Q: A tryptophan sits on a strand at this site, with helices alongside. The target is a Dabb family protein from Microbacteriaceae, and the binder is an antibody Fv.

Target: MIRHCSLWKFTDNAPAGLMEELTDAFYAAAGEIPSVRACHVGENMGYLPTNHDFALTIDFDDLDGYREYVAHDRHMELFKSYLEPYLESRAAVQFELRAD

Starting binder: VH: EVQLVESGGGLVQPGGSLRLSCAASGFTISDYWMHWVRQAPGKGLEWIGEIYSGRNEINVHEKFKDRFTISVDKAKNSAYLQMNSLRAEDTAVYYCTRMWEPDEFNLDEPVWGQGTLVTVSS VL: DIQLTQSPSSLSASVGDRVTITCRASESIYEYSMNYLQWYQQKPGKAPKLLIYAAKWLESGVPSRFSGSGSGTDFTLTISSLQPEDFATYYCQQSVIGYTFGQGTKLEIK

Computed backbone of the complex, before any changes:
Amino acid sequence: MIRHCSLWKFTDNAPAGLMEELTDAFYAAAGEIPSVRACHVGENMGYLPTNHDFALTIDFDDLDGYREYVAHDRHMELFKSYLEPYLESRAAVQFELRAD
Amino acid sequence: EVQLVESGGGLVQPGGSLRLSCAASGFTISDYWMHWVRQAPGKGLEWIGEIYSGRNEINVHEKFKDRFTISVDKAKNSAYLQMNSLRAEDTAVYYCTRMWEPDEFNLDEPVWGQGTLVTVSS
Amino acid sequence: DIQLTQSPSSLSASVGDRVTITCRASESIYEYSMNYLQWYQQKPGKAPKLLIYAAKWLESGVPSRFSGSGSGTDFTLTISSLQPEDFATYYCQQSVIGYTFGQGTKLEIK
């Protein structure tokens, strides 16, 4: 099982309520994408001044599952609606989860 | 402001050599796959090769790999196309480009230079 | 190499026409749930401009009259209502194994 982590910083022109809409949209999309095993999204709590604005974690069985997510229409719609216009930067990593 | 500017084109005799330069600004060239594409007058686009200098990965199309070499100077934030044993059919406009690549969120727009003309003629 | 064949090689059309251009790959360019097929527009003396990526997704700033469709080996670019600025040469491009461009389709005013 692998975990994809993504951290996002939005532009100054991002509309009010963007992160609430994005949260709802991501959970809805995750329910429609078969390879998604778990999905968690959240807004920055503001503990450090250098933090990004929003975070996403998604679990997949393997990299094929991640590639299905990237190519899925529900994911691409989220990108075009919420991220392409407003995302300033992102950082991402995929790593293998240790077996319990 | 993201920009690519090619230079070094010109007139060269058959059998000669020429080095094209591609200066990048507004982004760090070693973070991306950089490509060379050419277009003969009145003809279509032809891919030459690519380089990801951050990991020293270079792919040149089989047609060109004996005569053409791709490199990057990270300090100058520039890519290069070295062309040897030039022939008349190498006459073309040469572009450097950062093309679209699949990723979760590809925020970096594709970028093409203006092109530089190479003419191979006696 | 994956060969890309565009049809037609050229066509004449009028402003307001619906135009379709096809691209056929010599082998499938569908991998990992994605079609690795791009469409470009090029005007004389200019660098190519990306219109469509992954067969069907519009690049930012491209008008919605452009659309892409197809999967596997057969792909189509459609312009729903041709505008004066759309007279150009169009190229398909695959990116699954190396990079290959179609031979181009020249769209001219009738």

How do the two meet?

A: Nothing here is measured: structures and outcomes alike are computed predictions. Binder residues carry HC or LC, for heavy or light chain, numbered sequentially along each; all others are the target's. CDR-H3 reaches that tryptophan, Trp8, and nearby Arg90, while the LC lies against the helices. Each step is compared with the incumbent, the best design so far.

Q: Is HC F105H, in CDR-H3, predicted to bind more tightly or more loosely?

A: More loosely, by prediction. HC Phe105 packs against Trp8, Phe26, His75, Phe79, Leu83 and Arg90, whereas the smaller, more polar histidine only grazes Arg90. Its neighbours rearrange, and HC Asp103 loses its salt bridge to Arg90.

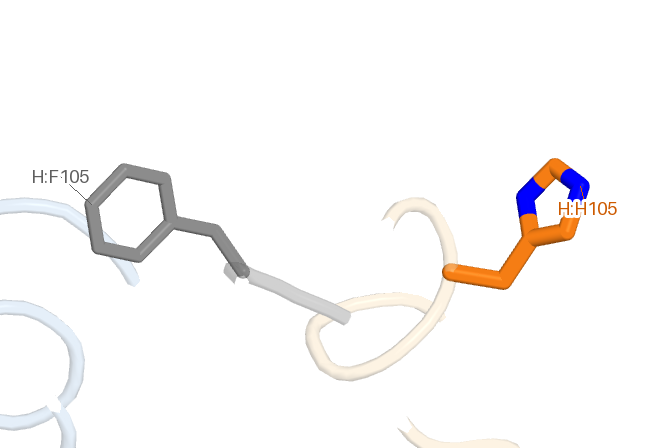
HC F105H, old side chain in gray overlaid on the new pose in orange, with no target residue (blue in other close-ups) near enough to draw. Here and below, any dashes link polar atoms that lie close in one sampled model; the discussion ignores those that don't recur across predictions.

Q: Is HC F105Q a stronger or weaker candidate?

A: Weaker, the prediction says. Glutamine hydrogen-bonds to Trp8 and Arg90, but these neutral bonds apparently cannot repay the lost aromatic packing.

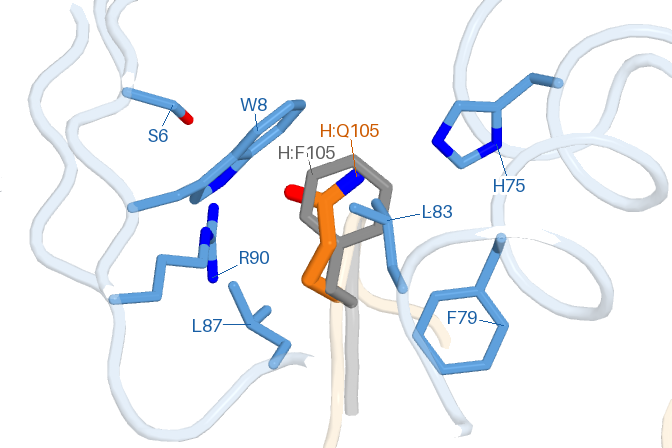
HC F105Q with Trp8, Phe79 and Arg90.

Q: How does HC F105Y affect the bound state?

A: Its modelled stability is about the same. Tyrosine keeps the packing on Trp8 and Arg90 and the backbone hydrogen bond to Arg90, trading the other contacts for Leu87. A similar ring seems to suffice, so phenylalanine stays.

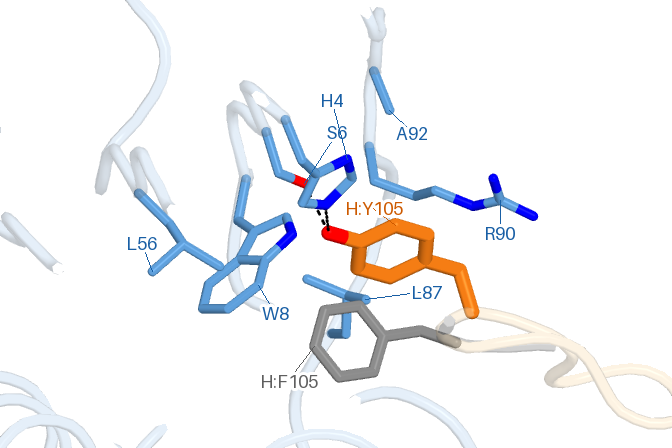
HC F105Y with Trp8, Leu87 and Arg90.

Q: Would one anticipate poorer predicted binding from HC L107E?

A: Yes, weaker binding is predicted. This CDR-H3 leucine rests on Leu87 and Ser89; glutamate makes only glancing contacts, and HC Phe105 comes off His75 and Phe79. A charge probably suits this greasy patch poorly.

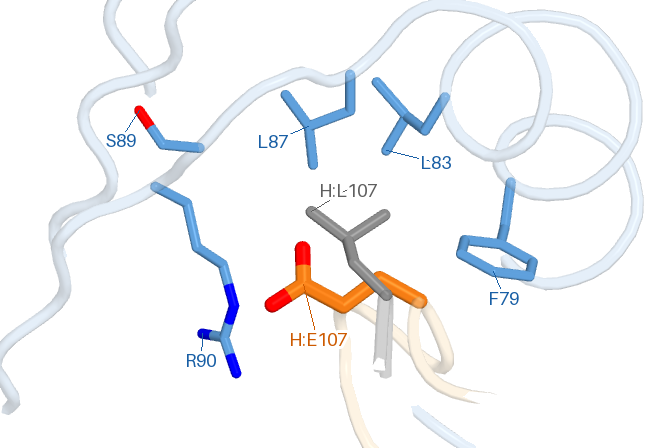
HC L107E with Phe79, Leu87 and Arg90.

Q: Is modelled binding tighter or looser with LC Y32A+Y53K?

A: Far looser, by prediction. LC Tyr32, in CDR-L1, packs on Asp64 and Arg67 and hydrogen-bonds to the latter; framework LC Tyr53 covers Met76. Without both rings no reliable pose emerges, and neither mutation can be singled out.

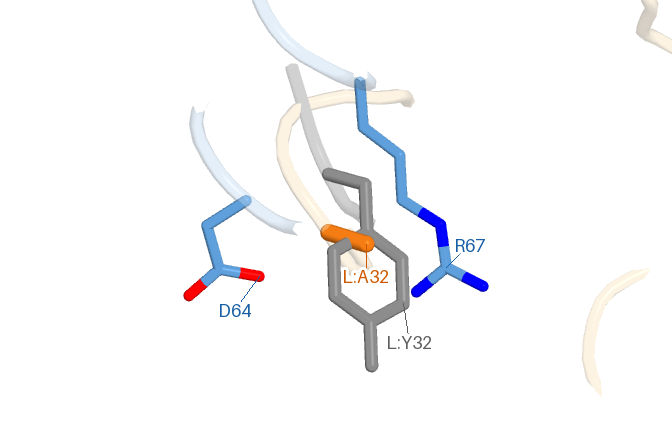
LC Y32A with Asp64 and Arg67.

Q: Does HC F105W make a stronger or weaker candidate?

A: Neither; it is predicted to be equivalent. Tryptophan packs on His75 and Phe79 but leaves Trp8 and Arg90. Large aromatics seem able to settle here in different ways. The incumbent stays.

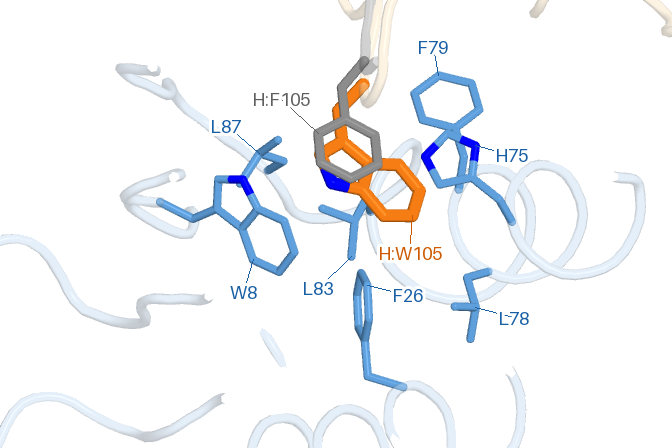
HC F105W with Trp8, His75 and Phe79.

Q: What does LC W57Y do to the bound state?

A: It is greatly destabilised in the model. LC Trp57, in CDR-L2, lies on Asp73 and Met76. Tyrosine yields no trustworthy pose, so it is only an inference that this helix needs the broader indole ring.

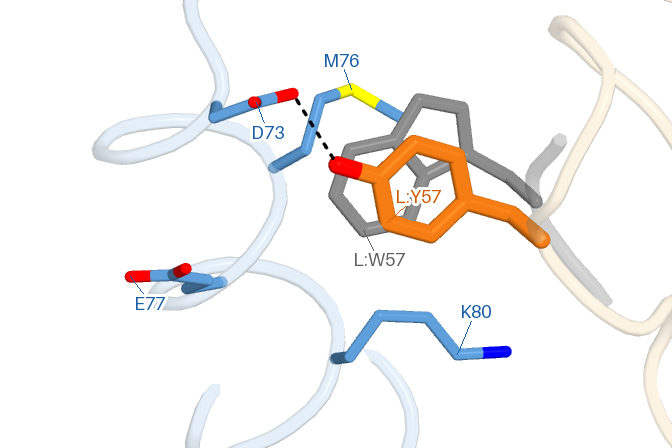
LC W57Y with Asp73 and Met76.

Q: Should HC F105D be expected to bind less well?

A: No; better binding is expected, and it becomes the incumbent. Aspartate gives up most of the hydrophobic contacts, but packs on Trp8 and Arg90, hydrogen-bonds to Trp8 and forms a salt bridge with Arg90. Glutamine reaches the same partners without benefit, suggesting that the charge makes the difference.

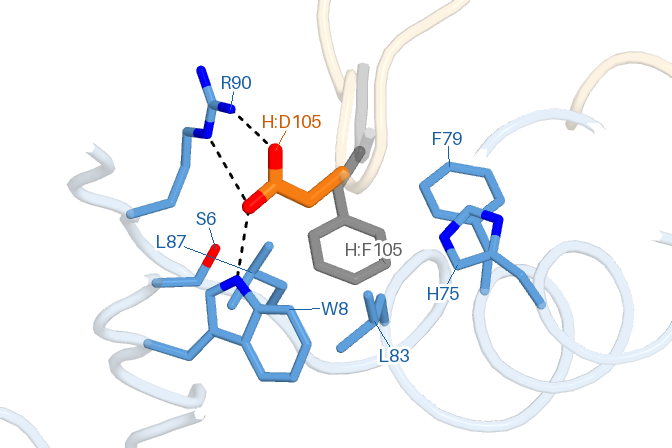
HC F105D with Trp8, Phe79 and Arg90.

Q: Does LC Y53E tighten or loosen computed binding?

A: It loosens predicted binding. Glutamate gains a salt bridge with Lys80 but loses tyrosine's packing on Met76. An ion pair with a flexible lysine may be worth less than covering that methionine.

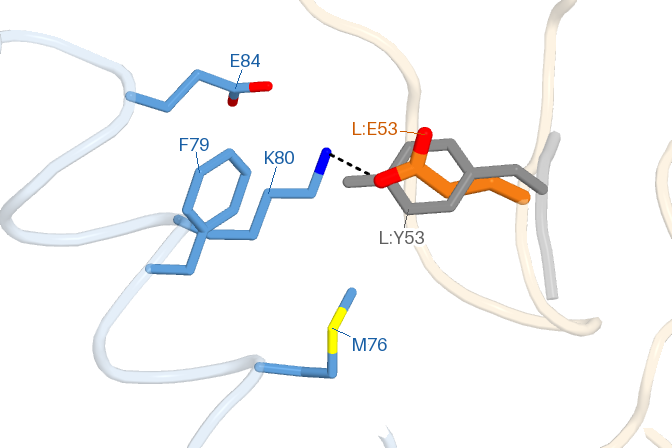
LC Y53E with Met76 and Lys80.

Q: Is HC N106V + LC W57I stronger or weaker?

A: Much weaker, by prediction, with no dependable pose. HC Asn106, in CDR-H3, only brushes Phe79, while LC Trp57 now spans Asp73, Met76, Glu77 and Lys80. Losing the tryptophan is the likelier cause, given LC W57Y, though this step cannot separate the two.

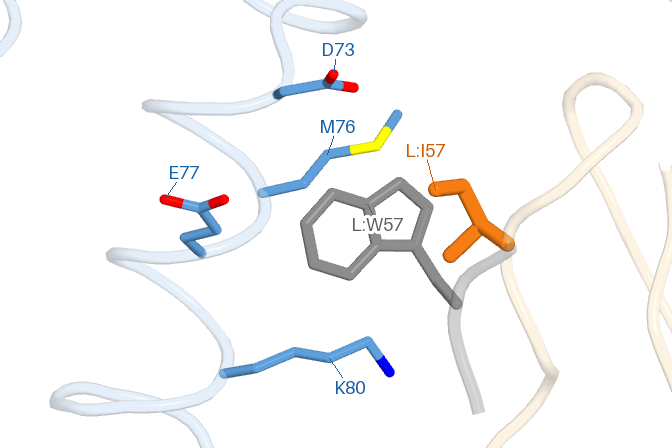
LC W57I with Asp73, Met76, Glu77 and Lys80.

Q: How would you characterise the bound state with HC N106Y?

A: It is predicted to be stabilised, and the mutation is carried forward. Tyrosine skims Phe79 just as asparagine does, so the contacts do not explain the gain.

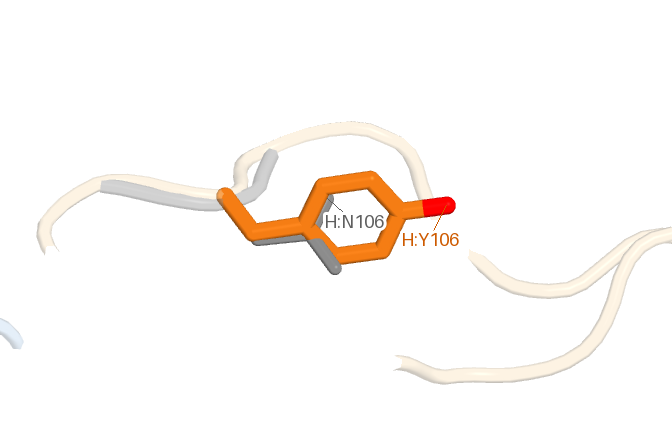
HC N106Y, with no target residue near enough to draw.

Q: Would one expect a loss of binding with HC E104D?

A: Yes, a loss is predicted. This CDR-H3 glutamate hydrogen-bonds to His4, Ser6 and Tyr69 and packs on Trp8. Of those side-chain bonds, aspartate keeps only the one to His4, and it leaves Trp8. The charge is unchanged, so reach probably matters.

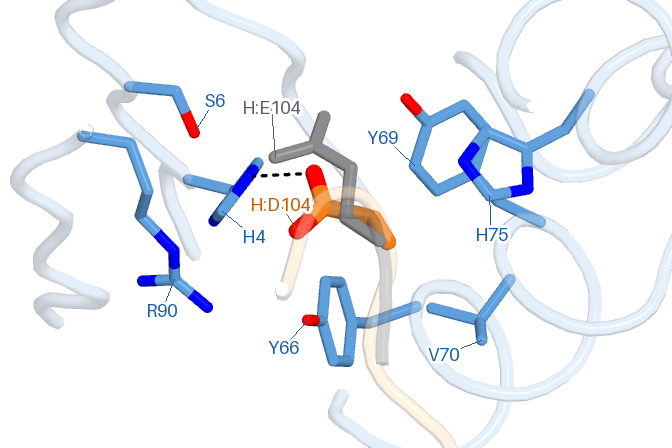
HC E104D with His4, Ser6 and Tyr69.

Q: Is HC L107Y expected to hold the target more tightly or more loosely?

A: More loosely, in the model. Tyrosine retains leucine's contact with Leu87 and adds Arg90, while LC Glu59 nears the like-charged Glu84, as in the starting design. The contacts give no clear cause, though the ring may be too bulky.

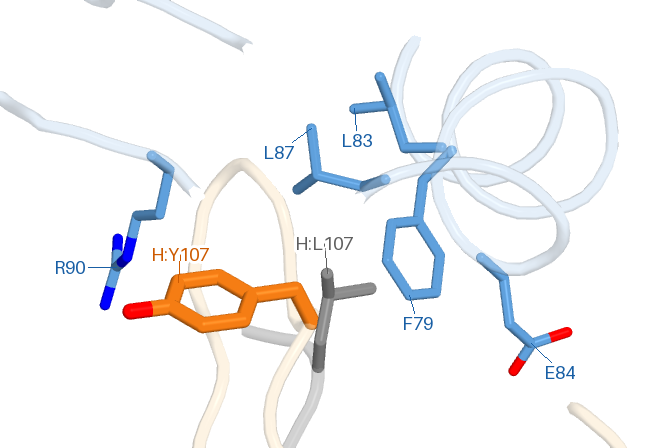
HC L107Y with Glu84, Leu87 and Arg90.

Q: Is HC D105G a stronger or weaker candidate?

A: Far weaker, the prediction indicates. Glycine forfeits the Arg90 salt bridge and the Trp8 hydrogen bond, and HC Glu104 loses its hold on Ser6, Trp8 and His75. The aspartate seems both to grip the target and to position its neighbour.

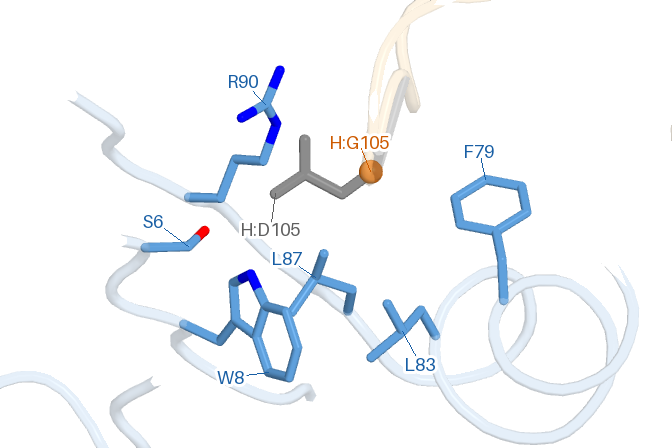
HC D105G with Ser6, Trp8 and Arg90.

Q: What is the impact of HC L107I + LC S33Y on the bound state?

A: The modelled complex is stabilised, and both are kept. Isoleucine adds Phe79 to the Leu87 contact. In CDR-L1, serine packs only on Glu68, whereas tyrosine also lies against Asp64 and Arg67 and hydrogen-bonds to Asp64. HC Asp105 gains a backbone bond to Arg90, although LC Tyr32 loses its Asp64 contact and Arg67 hydrogen bond. Neither mutation is tried alone, so the credit cannot be assigned.

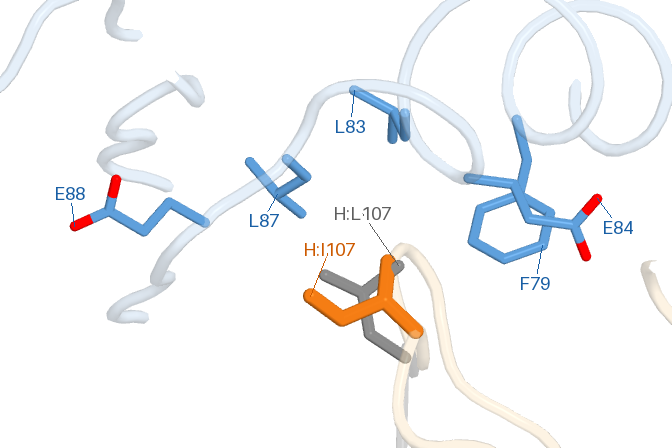
HC L107I with Phe79, Leu83 and Leu87.

Q: Which design is best overall?

A: The one carrying HC F105D+N106Y+L107I and LC S33Y. It is predicted to bind far better than the start, with a confidently modelled interface.

Final binder: VH: EVQLVESGGGLVQPGGSLRLSCAASGFTISDYWMHWVRQAPGKGLEWIGEIYSGRNEINVHEKFKDRFTISVDKAKNSAYLQMNSLRAEDTAVYYCTRMWEPDEDYIDEPVWGQGTLVTVSS VL: DIQLTQSPSSLSASVGDRVTITCRASESIYEYYMNYLQWYQQKPGKAPKLLIYAAKWLESGVPSRFSGSGSGTDFTLTISSLQPEDFATYYCQQSVIGYTFGQGTKLEIK

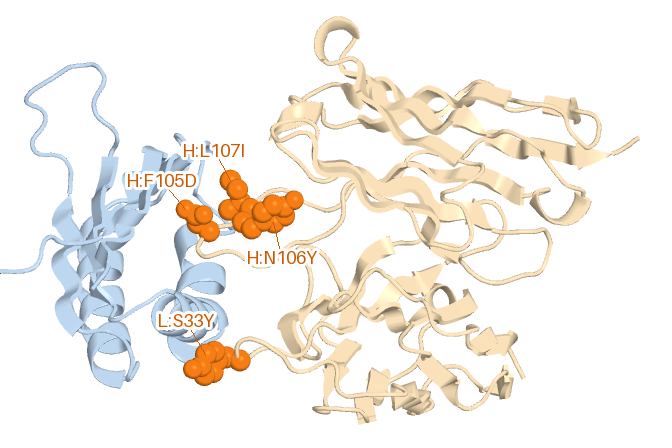
The final complex, target pale blue and binder pale orange, with side chains that differ from the start as orange spheres.

Q: What does this target want from a binder?

A: The predictions favor an acidic CDR-H3: HC Asp103 and HC Asp105 paired with Arg90, and HC Glu104 long enough to reach His4, Ser6 and Tyr69. At HC 105, aspartate beats phenylalanine, which tyrosine and tryptophan only match; histidine, glutamine and glycine are best avoided. Tyrosine is preferred to asparagine at HC 106, for unclear reasons. HC 107 suits a branched aliphatic side chain against Leu87, rather than glutamate or tyrosine.

Along the helices, the predictions favor aromatic cover: LC Trp57 and LC Tyr53 over Met76, with LC Lys56 pairing with Asp73 nearby, and, on evidence from paired mutations only, LC Tyr32 and LC Tyr33 by Arg67. They argue against shrinking LC Trp57 or trading LC Tyr53 for a charge.